The target was the catalytic subunit of a bacterial molybdopterin synthase, an enzyme of molybdenum cofactor biosynthesis. The site lay across several strands and their adjoining loops, mixing exposed hydrophobic side chains with acidic ones.

Target sequence: MTIKICDVAFEPFSEIQTFQNALALNGKFGATSIFIGTMRDFNDGDDVQAMMLEHYDGMTQKQLTKMVTTTKSKWQILDFLIVHRIGEILPNEPIVLVAVWSAHRNEAFEACRYLMEELKANAPFWKLEKLATNQNRWVSKF

Starting antibody Fv: VH: QVQLVQSGAEVKKPGASVKVSCKAFGYDFLRYLIHWVRQAPGQGLEWVGWITPRAGLERYAQKFQGRVTMTRDTSISTAYMELSRLRSDDTAVYYCARTSFNGGSSDHSWGQGTMVTVSS VL: DIQMTQSPSSVSASVGDRVTIACQASQYIGDRLNWYQQRPGKAPQLLIYAASNLKSGVPSRFSGSGSGTDFTLTINSLQPEDFATYYCQQNVFRLWTFGGGTKLEIK

The two are predicted to dock like this:
């Protein structure tokens, strides 16, 4: 499956290498575009100790399937990998990986950018952030 | 086999504190949220709060703010709930429960419960 | 805080009957609703999650329906082991609130 939801920390570069090795596309791709989103220890000027991401499988499957179908209709890509973390996430941990393989660089860049923007805008993840100093409370974000 | 094993029954006097343990077996303790829920005799279920396994960060129901402390020890896969300044209406069975961060998951388990009796 | 109103508080029924239990949230919760069964002296057991999905191993005579604020648990063809107390529970933002419970008794 080209879309993975992980409830444990994942290693982005290992995921990319494993997926690429399994592709039956030797000699066919000329470009790979990669985006890695990582948890920061701050947000909007506040120190952040932890984040919790939650999802519901039925909604996730619908939204991601639509997103992928649209991406494939807009660009000639060879394959893609999306890995998204859920659960308790700490600073410096990867949250999301988007990788796109294509014959040429323009399709790789455009499809990767589109997928990342669509994930940010439309993926059905719910977020709680634990703020550290001075507010030490859980704050919900959409 | 997933199992949550709680500490034994406690009898306490008003004003005392109680600390209940919940030891996890058969799963990765760091992947699940631990909730605490209580049930007074003949009454319904009441949420007390939860603790995150990795960072040990907590959230409490407002009713219990200032009286409850939740902790965990990851080296022994055990969560704890301590309730202070006990009153007779704190007499209840206290349950721990683990839940997935996937809200559409049925990956959901409860401990056997710990009876806490508060009497003069 | 989201409040959960559950009705009826008790029901008497016979084996083979169809029983319906209602649960209403004080505000929109989408499908963020669970149903639990609790037998006397036992911990609650999850029956239904996300309003309508049966937990693995739960008999098909149980079903859940609804979304938003109004939810229903239905038990078709009641069996002797179904006499228990049933709770609804919302889990929006991980802030659990339970309904008051429905005790299902043998007639």
């Amino acid at each position: 499956m080209t879309i993975k939801i992980c409830d444990v920390a994942f290693e982005p570069f290992s995921e990319i290498q494993t997926f690429q090795n399994a592709l039956a596309l030797n000699g066919k791709f000329g470009a790979t575009s990669i985006f890695i989103g990582t948890m920061r220890d701050f947000n909007d000027g506040d120190d952040v100790q932890a984040m919790m991401l939650e999802h519901y499988d039925g909604m996730t499957q619908k939204q991601l399937t639509k997103m992928v179908t649209t991406t494939k209709s807009k660009w000639q890509i060879l394959d893609f990998l999306i890995v998204h973390r859920i659960g308790e996430i700490l600073p410096n941990e990867p949250i999301v990986l988007v990788a796109v393989w294509s014959a040429h660089r323009n399709e790789a860049f455009e499809a990767c950018r589109y997928l990342m923007e669509e994930l940010k805008a439309n993926a059905p993840f719910w977020k709680l952030e634990k703020l550290a100093t001075n507010q030490n409370r859980w704050v919900s974000k959409f | 086999q997933v199992q949550l094993v709680q500490s034994g029954a406690e009898v306490k006097k008003p004003g005392a504190s109680v600390k209940v343990s919940c030891k996890a077996f058969g799963y990765d303790f760091l992947r699940y949220l631990i909730h605490w829920v209580r049930q007074a005799p003949g009454q319904g279920l009441e949420w007390v709060g939860w603790i995150t396994p990795r960072a040990g960060l907590e959230r409490y129901a407002q009713k219990f703010q200032g009286r409850v402390t939740m902790t965990r020890d990851t080296s022994i896969s055990t969560a704890y709930m301590e309730l202070s300044r006990l009153r007779s209406d704190d007499t209840a069975v206290y349950y721990c429960a683990r839940t997935s961060f996937n809200g559409g998951s049925s990956d959901h388990s409860w401990g056997q419960g710990t009876m806490v009796t508060v009497s003069s | 805080d989201i409040q959960m109103t559950q009705s009826p508080s008790s029901v008497s029924a016979s084996v083979g009957d169809r029983v319906t239990i209602a649960c209403q949230a004080s505000q929109y919760i989408g499908d963020r609703l669970n149903w639990y069964q609790q037998r006397p002296g036992k911990a609650p057991q999850l029956l239904i999650y996300a309003a309508s999905n049966l937990k693995s191993g739960v008999p098909s005579r149980f079903s859940g329906s609804g979304s938003g604020t109004d939810f229903t648990l239905t038990i078709n063809s009641l069996q002797p082991e179904d006499f228990a107390t049933y709770y609804c529970q919302q889990n929006v933002f991980r802030l659990w609130t339970f309904g008051g419970g429905t005790k299902l008794e043998i007639k």

All structures and binding effects described here were computed, not measured. Residues are numbered sequentially along each chain rather than by an antibody scheme; those marked VH or VL are the binder's, and unmarked ones are the target's.

In the starting model, CDR-H2 lay against M52, E88 and L128, CDR-H3 ran beside H55, and VH R31 paired with D7. This design was the first reference, the running best on which each mutant was built and against which it was judged.

## Mutant 1: neighbours in CDR-H3

Think of VH N102R/G103P as a neutral change for predicted binding. VH R102 traded a hydrogen bond to D57 for a salt bridge with D7 and a hydrogen bond to the I5 backbone. VH P103 rested on H55 but, having no amide hydrogen, lost glycine's backbone bond to it, and VH R54 lost its bond to the E88 backbone. Gains and losses may have cancelled, and the reference stayed.

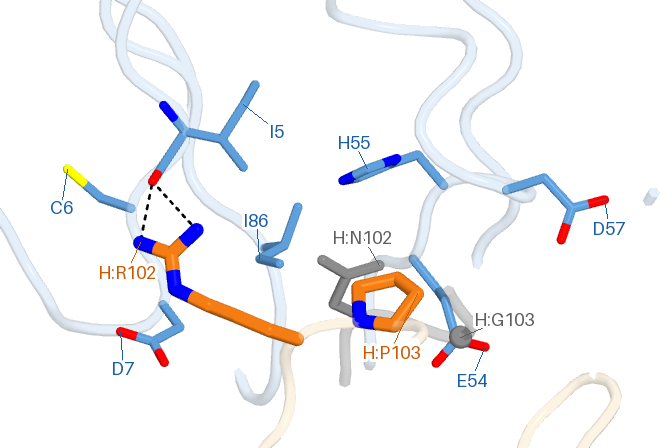
VH N102R/G103P near I5, D7, H55 and D57, with old side chains in gray, new ones in orange and target residues in blue. Dashes in these pictures mark polar contacts in a single prediction; the text counts only contacts that most of the models share.

## Mutant 2: two lysines and a proline

Modelled with the target, VH R54K/F101K with VL F93P seemed a far weaker binder. In the reference, VH R54 hydrogen-bonded to E88 and paired with E93, VH F101 covered M52 and G87, and VL F93 touched F142. The mutant could not be placed reliably and was set aside. A charge against nonpolar M52 was one plausible cost.

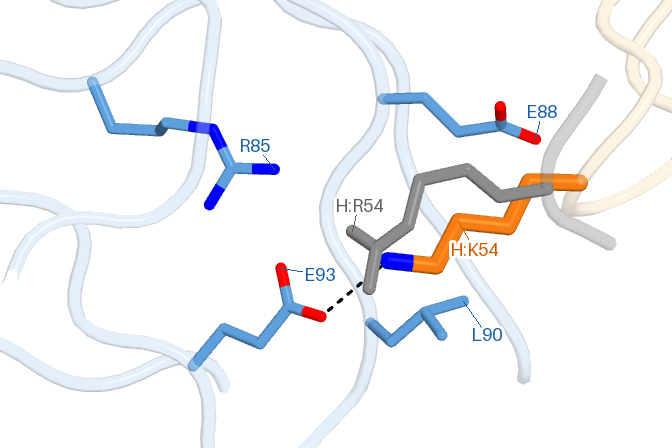
VH R54K beside R85, E88, L90 and E93.

## Mutant 3: methionine and leucine

The prediction for VH L57M/G103L was affinity-enhancing. VH L57 had leaned on K130 alone, whereas the longer, flexible methionine also reached A50, M51, M52 and W138. VH L103 kept the backbone bond to H55 and added packing against E54 and Y56. Broader nonpolar contact probably explained the gain, and the mutant became the reference.

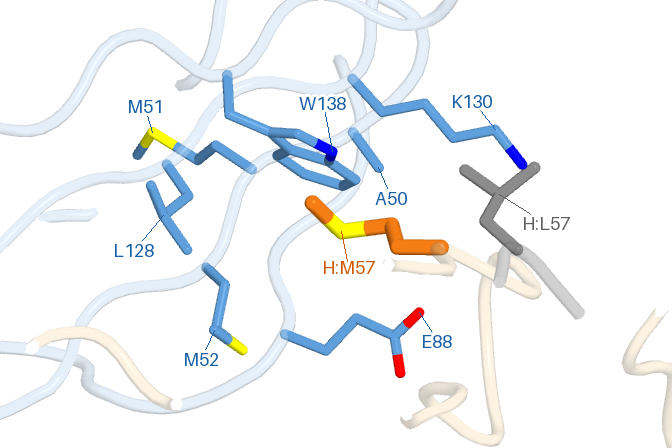
VH L57M among A50, M51, M52, K130 and W138.

## Mutant 4: larger residues in CDR-H2

Think of VH T52M/G56T as a large downgrade to predicted binding. VH T52 had hydrogen-bonded to E88, while VH G56 only grazed E88 and K130. No dependable complex emerged, and the edits were dropped. Methionine lacks threonine's hydroxyl, and replacing glycine may have strained the loop.

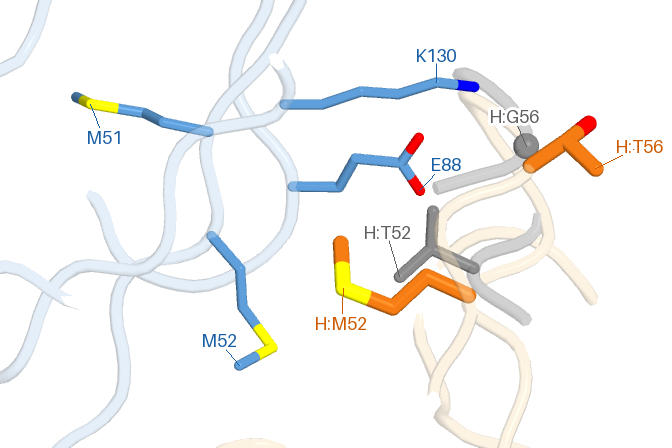
VH T52M/G56T with target M51, M52, E88 and K130.

## Mutant 5: replacing two arginines

The VH R31E/R54I mutant, modelled in complex, appeared to bind far more weakly and was not kept. The arginines had formed salt bridges with D7 and E93, respectively. The new arrangement was too uncertain to read, but an acid facing D7 and a hydrocarbon facing E93 would presumably suit this acidic surface poorly.

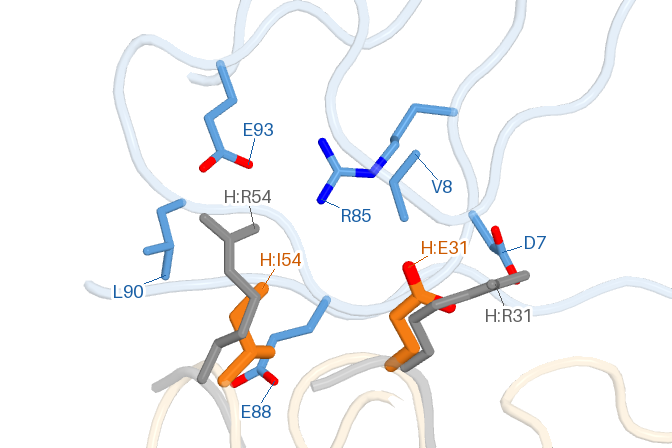
VH R31E/R54I laid onto the reference pose, near D7, V8, E88 and E93.

## Mutant 6: the light-chain margin

VL D31N/V92P was computed to be affinity-enhancing. VL N31 only brushed Y56, as the aspartate had, and VL position 92 made no lasting target contact before or after. Elsewhere, VH M57 gained packing on E129 and VH E58 lost a backbone hydrogen bond to W138. These contacts did not readily explain the gain, though proline may have stiffened CDR-L3. Both edits entered the reference.

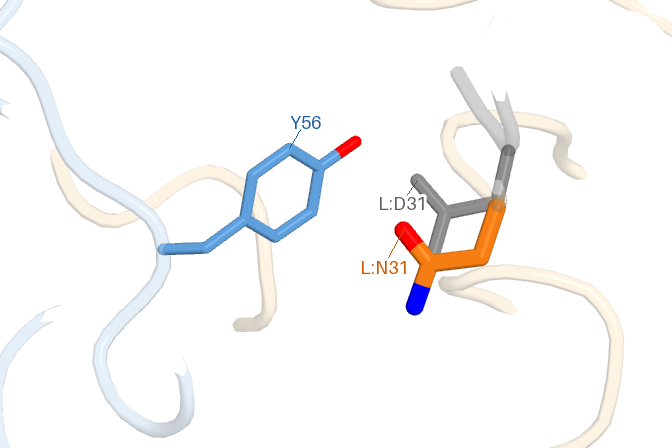
VL D31N beside Y56.

## Mutant 7: serine and glutamate

Regard VH P53S/F101E as a steep downgrade to expected binding. VH F101 had packed against M52, E54 and G87 and shared a backbone bond with H55, while VH P53 scarcely met E88. The mutant found no convincing position, and the reference stood. A carboxylate near E54 was a likely liability, although a loosened CDR-H2 could also have contributed.

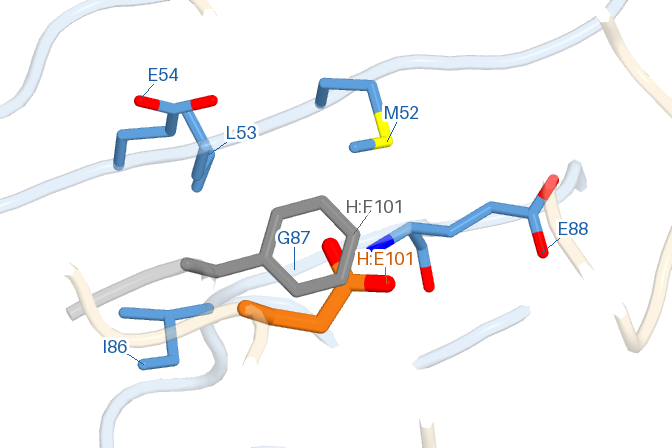
VH F101E near M52, E54, G87 and E88.

## Mutant 8: glutamine and phenylalanine

In the model, VH T52Q/G104F seemed a much weaker binder. The edits replaced the threonine bonded to E88 and a glycine that skimmed H55 and Y56. No trustworthy geometry resulted, so crowding by either larger side chain remained a conjecture. Neither edit was retained.

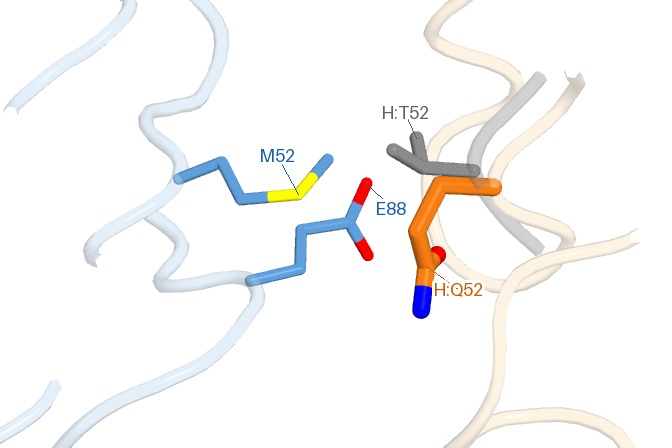
VH T52Q with target M52 and E88.

## Mutant 9: two branched side chains

The predicted effect of VH E58T/N102I was affinity-reducing. VH T58 gave up a salt bridge with K130 and made a backbone hydrogen bond to N136. VH I102 added contact with I86 but lost asparagine's bond to the D57 backbone, and neighbouring VH F101 lost its backbone bond with H55. Extra packing apparently did not repay the polar losses, and the reference was unchanged.

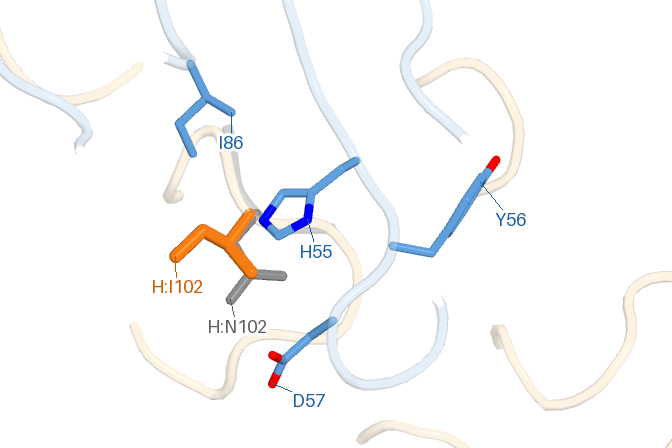
VH N102I beside H55, D57 and I86.

## Mutant 10: less polar side chains

Think of VH N102I with VL R32Y/R94M as a downgrade to modelled binding. VH I102 again lacked the bond to the D57 backbone. VL Y32 lay on Y56 as arginine had, and VL M94 still touched E54 but could not form the salt bridge. Either polar loss might have mattered, and the edits were discarded.

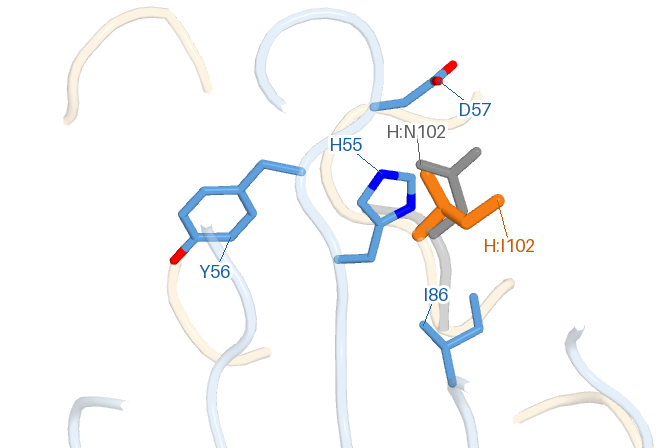
VH N102I with H55, Y56, D57 and I86.

## Mutant 11: edits in three loops

Modelled in complex, VH E58T with VL R32F/F93P seemed a stronger binder. VL F32 extended its position's contact from Y56 to W126. VL P93 settled against E54, W126 and W138, where the phenylalanine had held no steady contact in the reference. VH T58 again exchanged the K130 salt bridge for a backbone bond to N136, while VH N102 gained a hydrogen bond to D57 and VH L33 left M52.

Nonpolar rings plausibly suited this aromatic patch, though no edit could be credited alone. All three were carried into the reference.

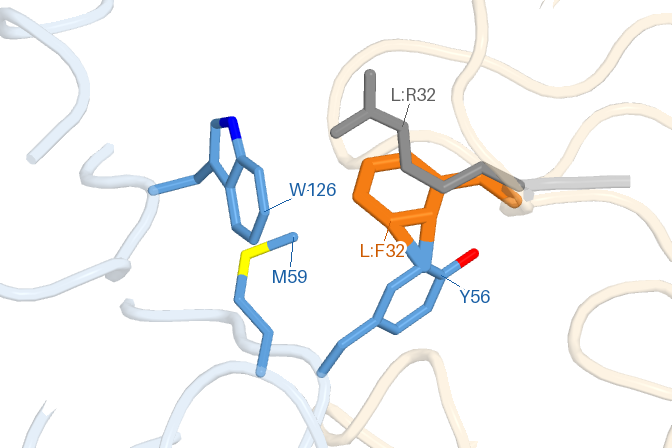
VL R32F near Y56, M59 and W126.

## Mutant 12: charges in CDR-L3

VL N91D/R94K was predicted to be affinity-reducing. VL D91 acquired a backbone hydrogen bond to Y56, and VL K94 rested on W138 like the arginine before it. However, VH N102 lost its bond to the D57 side chain and VH L103 its packing on H55. The cost may therefore have been indirect, through CDR-H3, and the reference was kept.

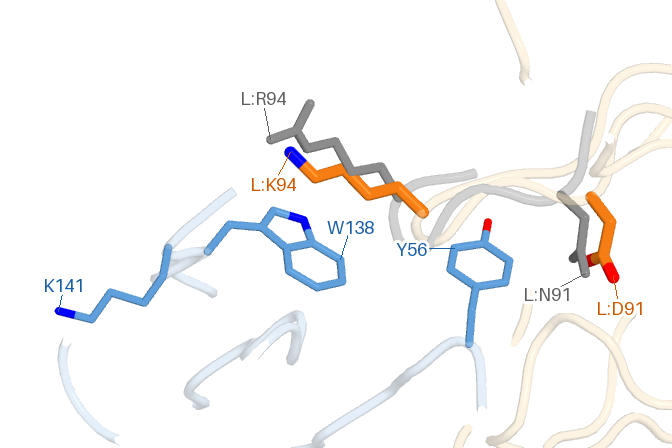
VL N91D/R94K with Y56, W138 and K141.

## Mutant 13: around Y56

Consider VH N102I/L103K with VL F32N a large downgrade to computed binding. VH I102 forfeited the hydrogen bonds to D57, and VH K103 kept its backbone bond to H55 but no longer packed there. VL N32 lost W126 and hardly reached Y56. VH F101 also lost its bond to H55 and its contact with E88. Polar and nonpolar losses probably compounded, and none of the edits went forward.

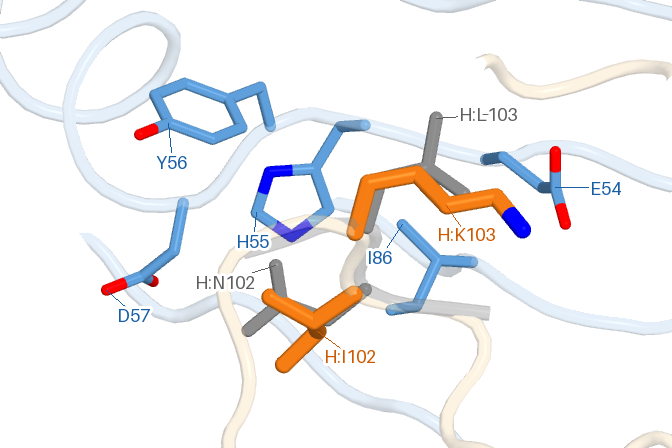
VH N102I/L103K beside H55, Y56, D57 and I86.

## Mutant 14: two tyrosines

The modelled VH A55Y/L103Y mutant appeared a far weaker binder. VH Y55 added packing on E88, L90 and E93 and a hydrogen bond to E93, while VH Y103 exchanged packing on H55 for W126. Meanwhile VH R54 lost L90, its bond to the E88 backbone and its E93 salt bridge. VH Y55 seemed to have displaced the arginine from its partners, suggesting that new contacts can cost better ones. The reference remained.

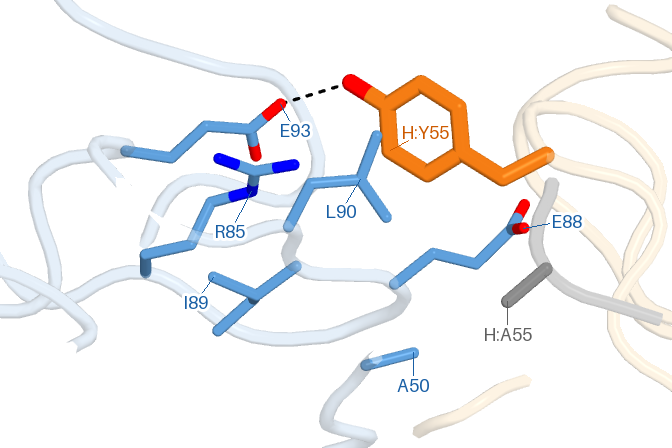
VH A55Y near E88, L90 and E93.

## Mutant 15: glycine and tyrosine

The prediction for VH R54G with VL F32Y was strongly affinity-reducing. VH G54 retained only a backbone bond to E88, losing all of arginine's side-chain contacts. VL Y32 kept Y56 and W126 and added M59, so the missing arginine was the likelier cause. Neither edit was adopted.

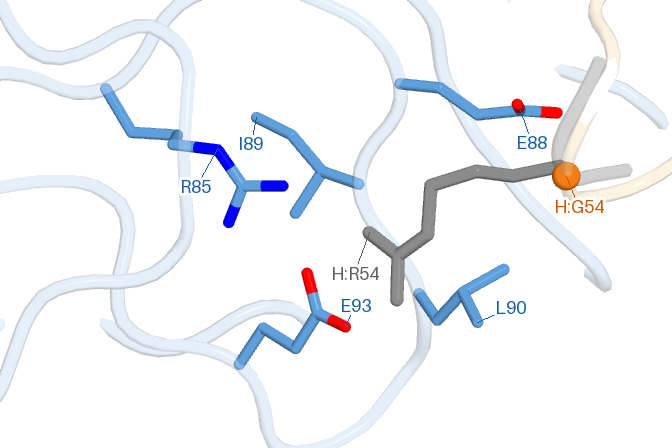
VH R54G beside R85, E88, L90 and E93.

## The resulting design

The best design was mutant 11, carrying VH L57M/E58T/G103L and VL D31N/R32F/V92P/F93P. It was predicted to bind far better than the starting Fv, with moderate confidence in the modelled interface.

Final sequence: VH: QVQLVQSGAEVKKPGASVKVSCKAFGYDFLRYLIHWVRQAPGQGLEWVGWITPRAGMTRYAQKFQGRVTMTRDTSISTAYMELSRLRSDDTAVYYCARTSFNLGSSDHSWGQGTMVTVSS VL: DIQMTQSPSSVSASVGDRVTIACQASQYIGNFLNWYQQRPGKAPQLLIYAASNLKSGVPSRFSGSGSGTDFTLTINSLQPEDFATYYCQQNPPRLWTFGGGTKLEIK

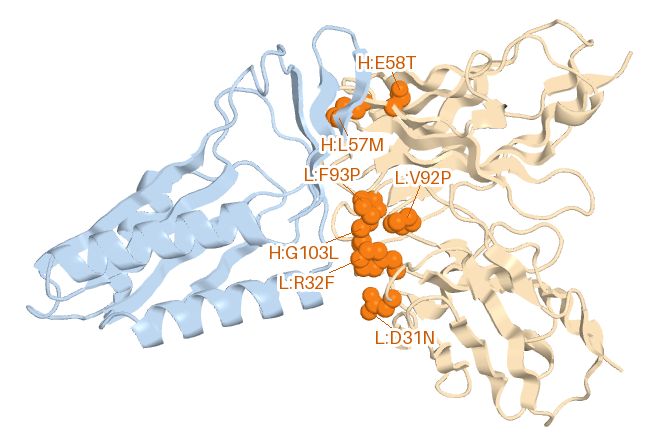
The whole final complex, with the target in pale blue, the binder in pale orange and side chains that differ from the start as orange spheres.

Because edits always came in groups, preferences at single positions remained inferences. On the acidic side of the site, the predictions favored arginine at VH 54 against E88 and E93, despite nearby R85, along with a small hydroxyl-bearing residue at VH 52 and arginine at VH 31 opposite D7. Along CDR-H3 they favored backbone pairing with H55, supported by phenylalanine at VH 101, a hydrogen-bonding asparagine at VH 102 and leucine at VH 103. The nonpolar patches were best served by a flexible methionine at VH 57 over M51 and M52, beside the unvaried VH W50, and by phenylalanine at VL 32 and proline at VL 93 against Y56, W126 and W138.

The predictions disfavored mutants that replaced VH R54 or put bulk next to it, enlarged VH T52, placed a charge at VH 101, or exchanged the amide of VH N102 for isoleucine. Added packing tended to help when the polar contacts to H55, D57, E88 and E93 survived.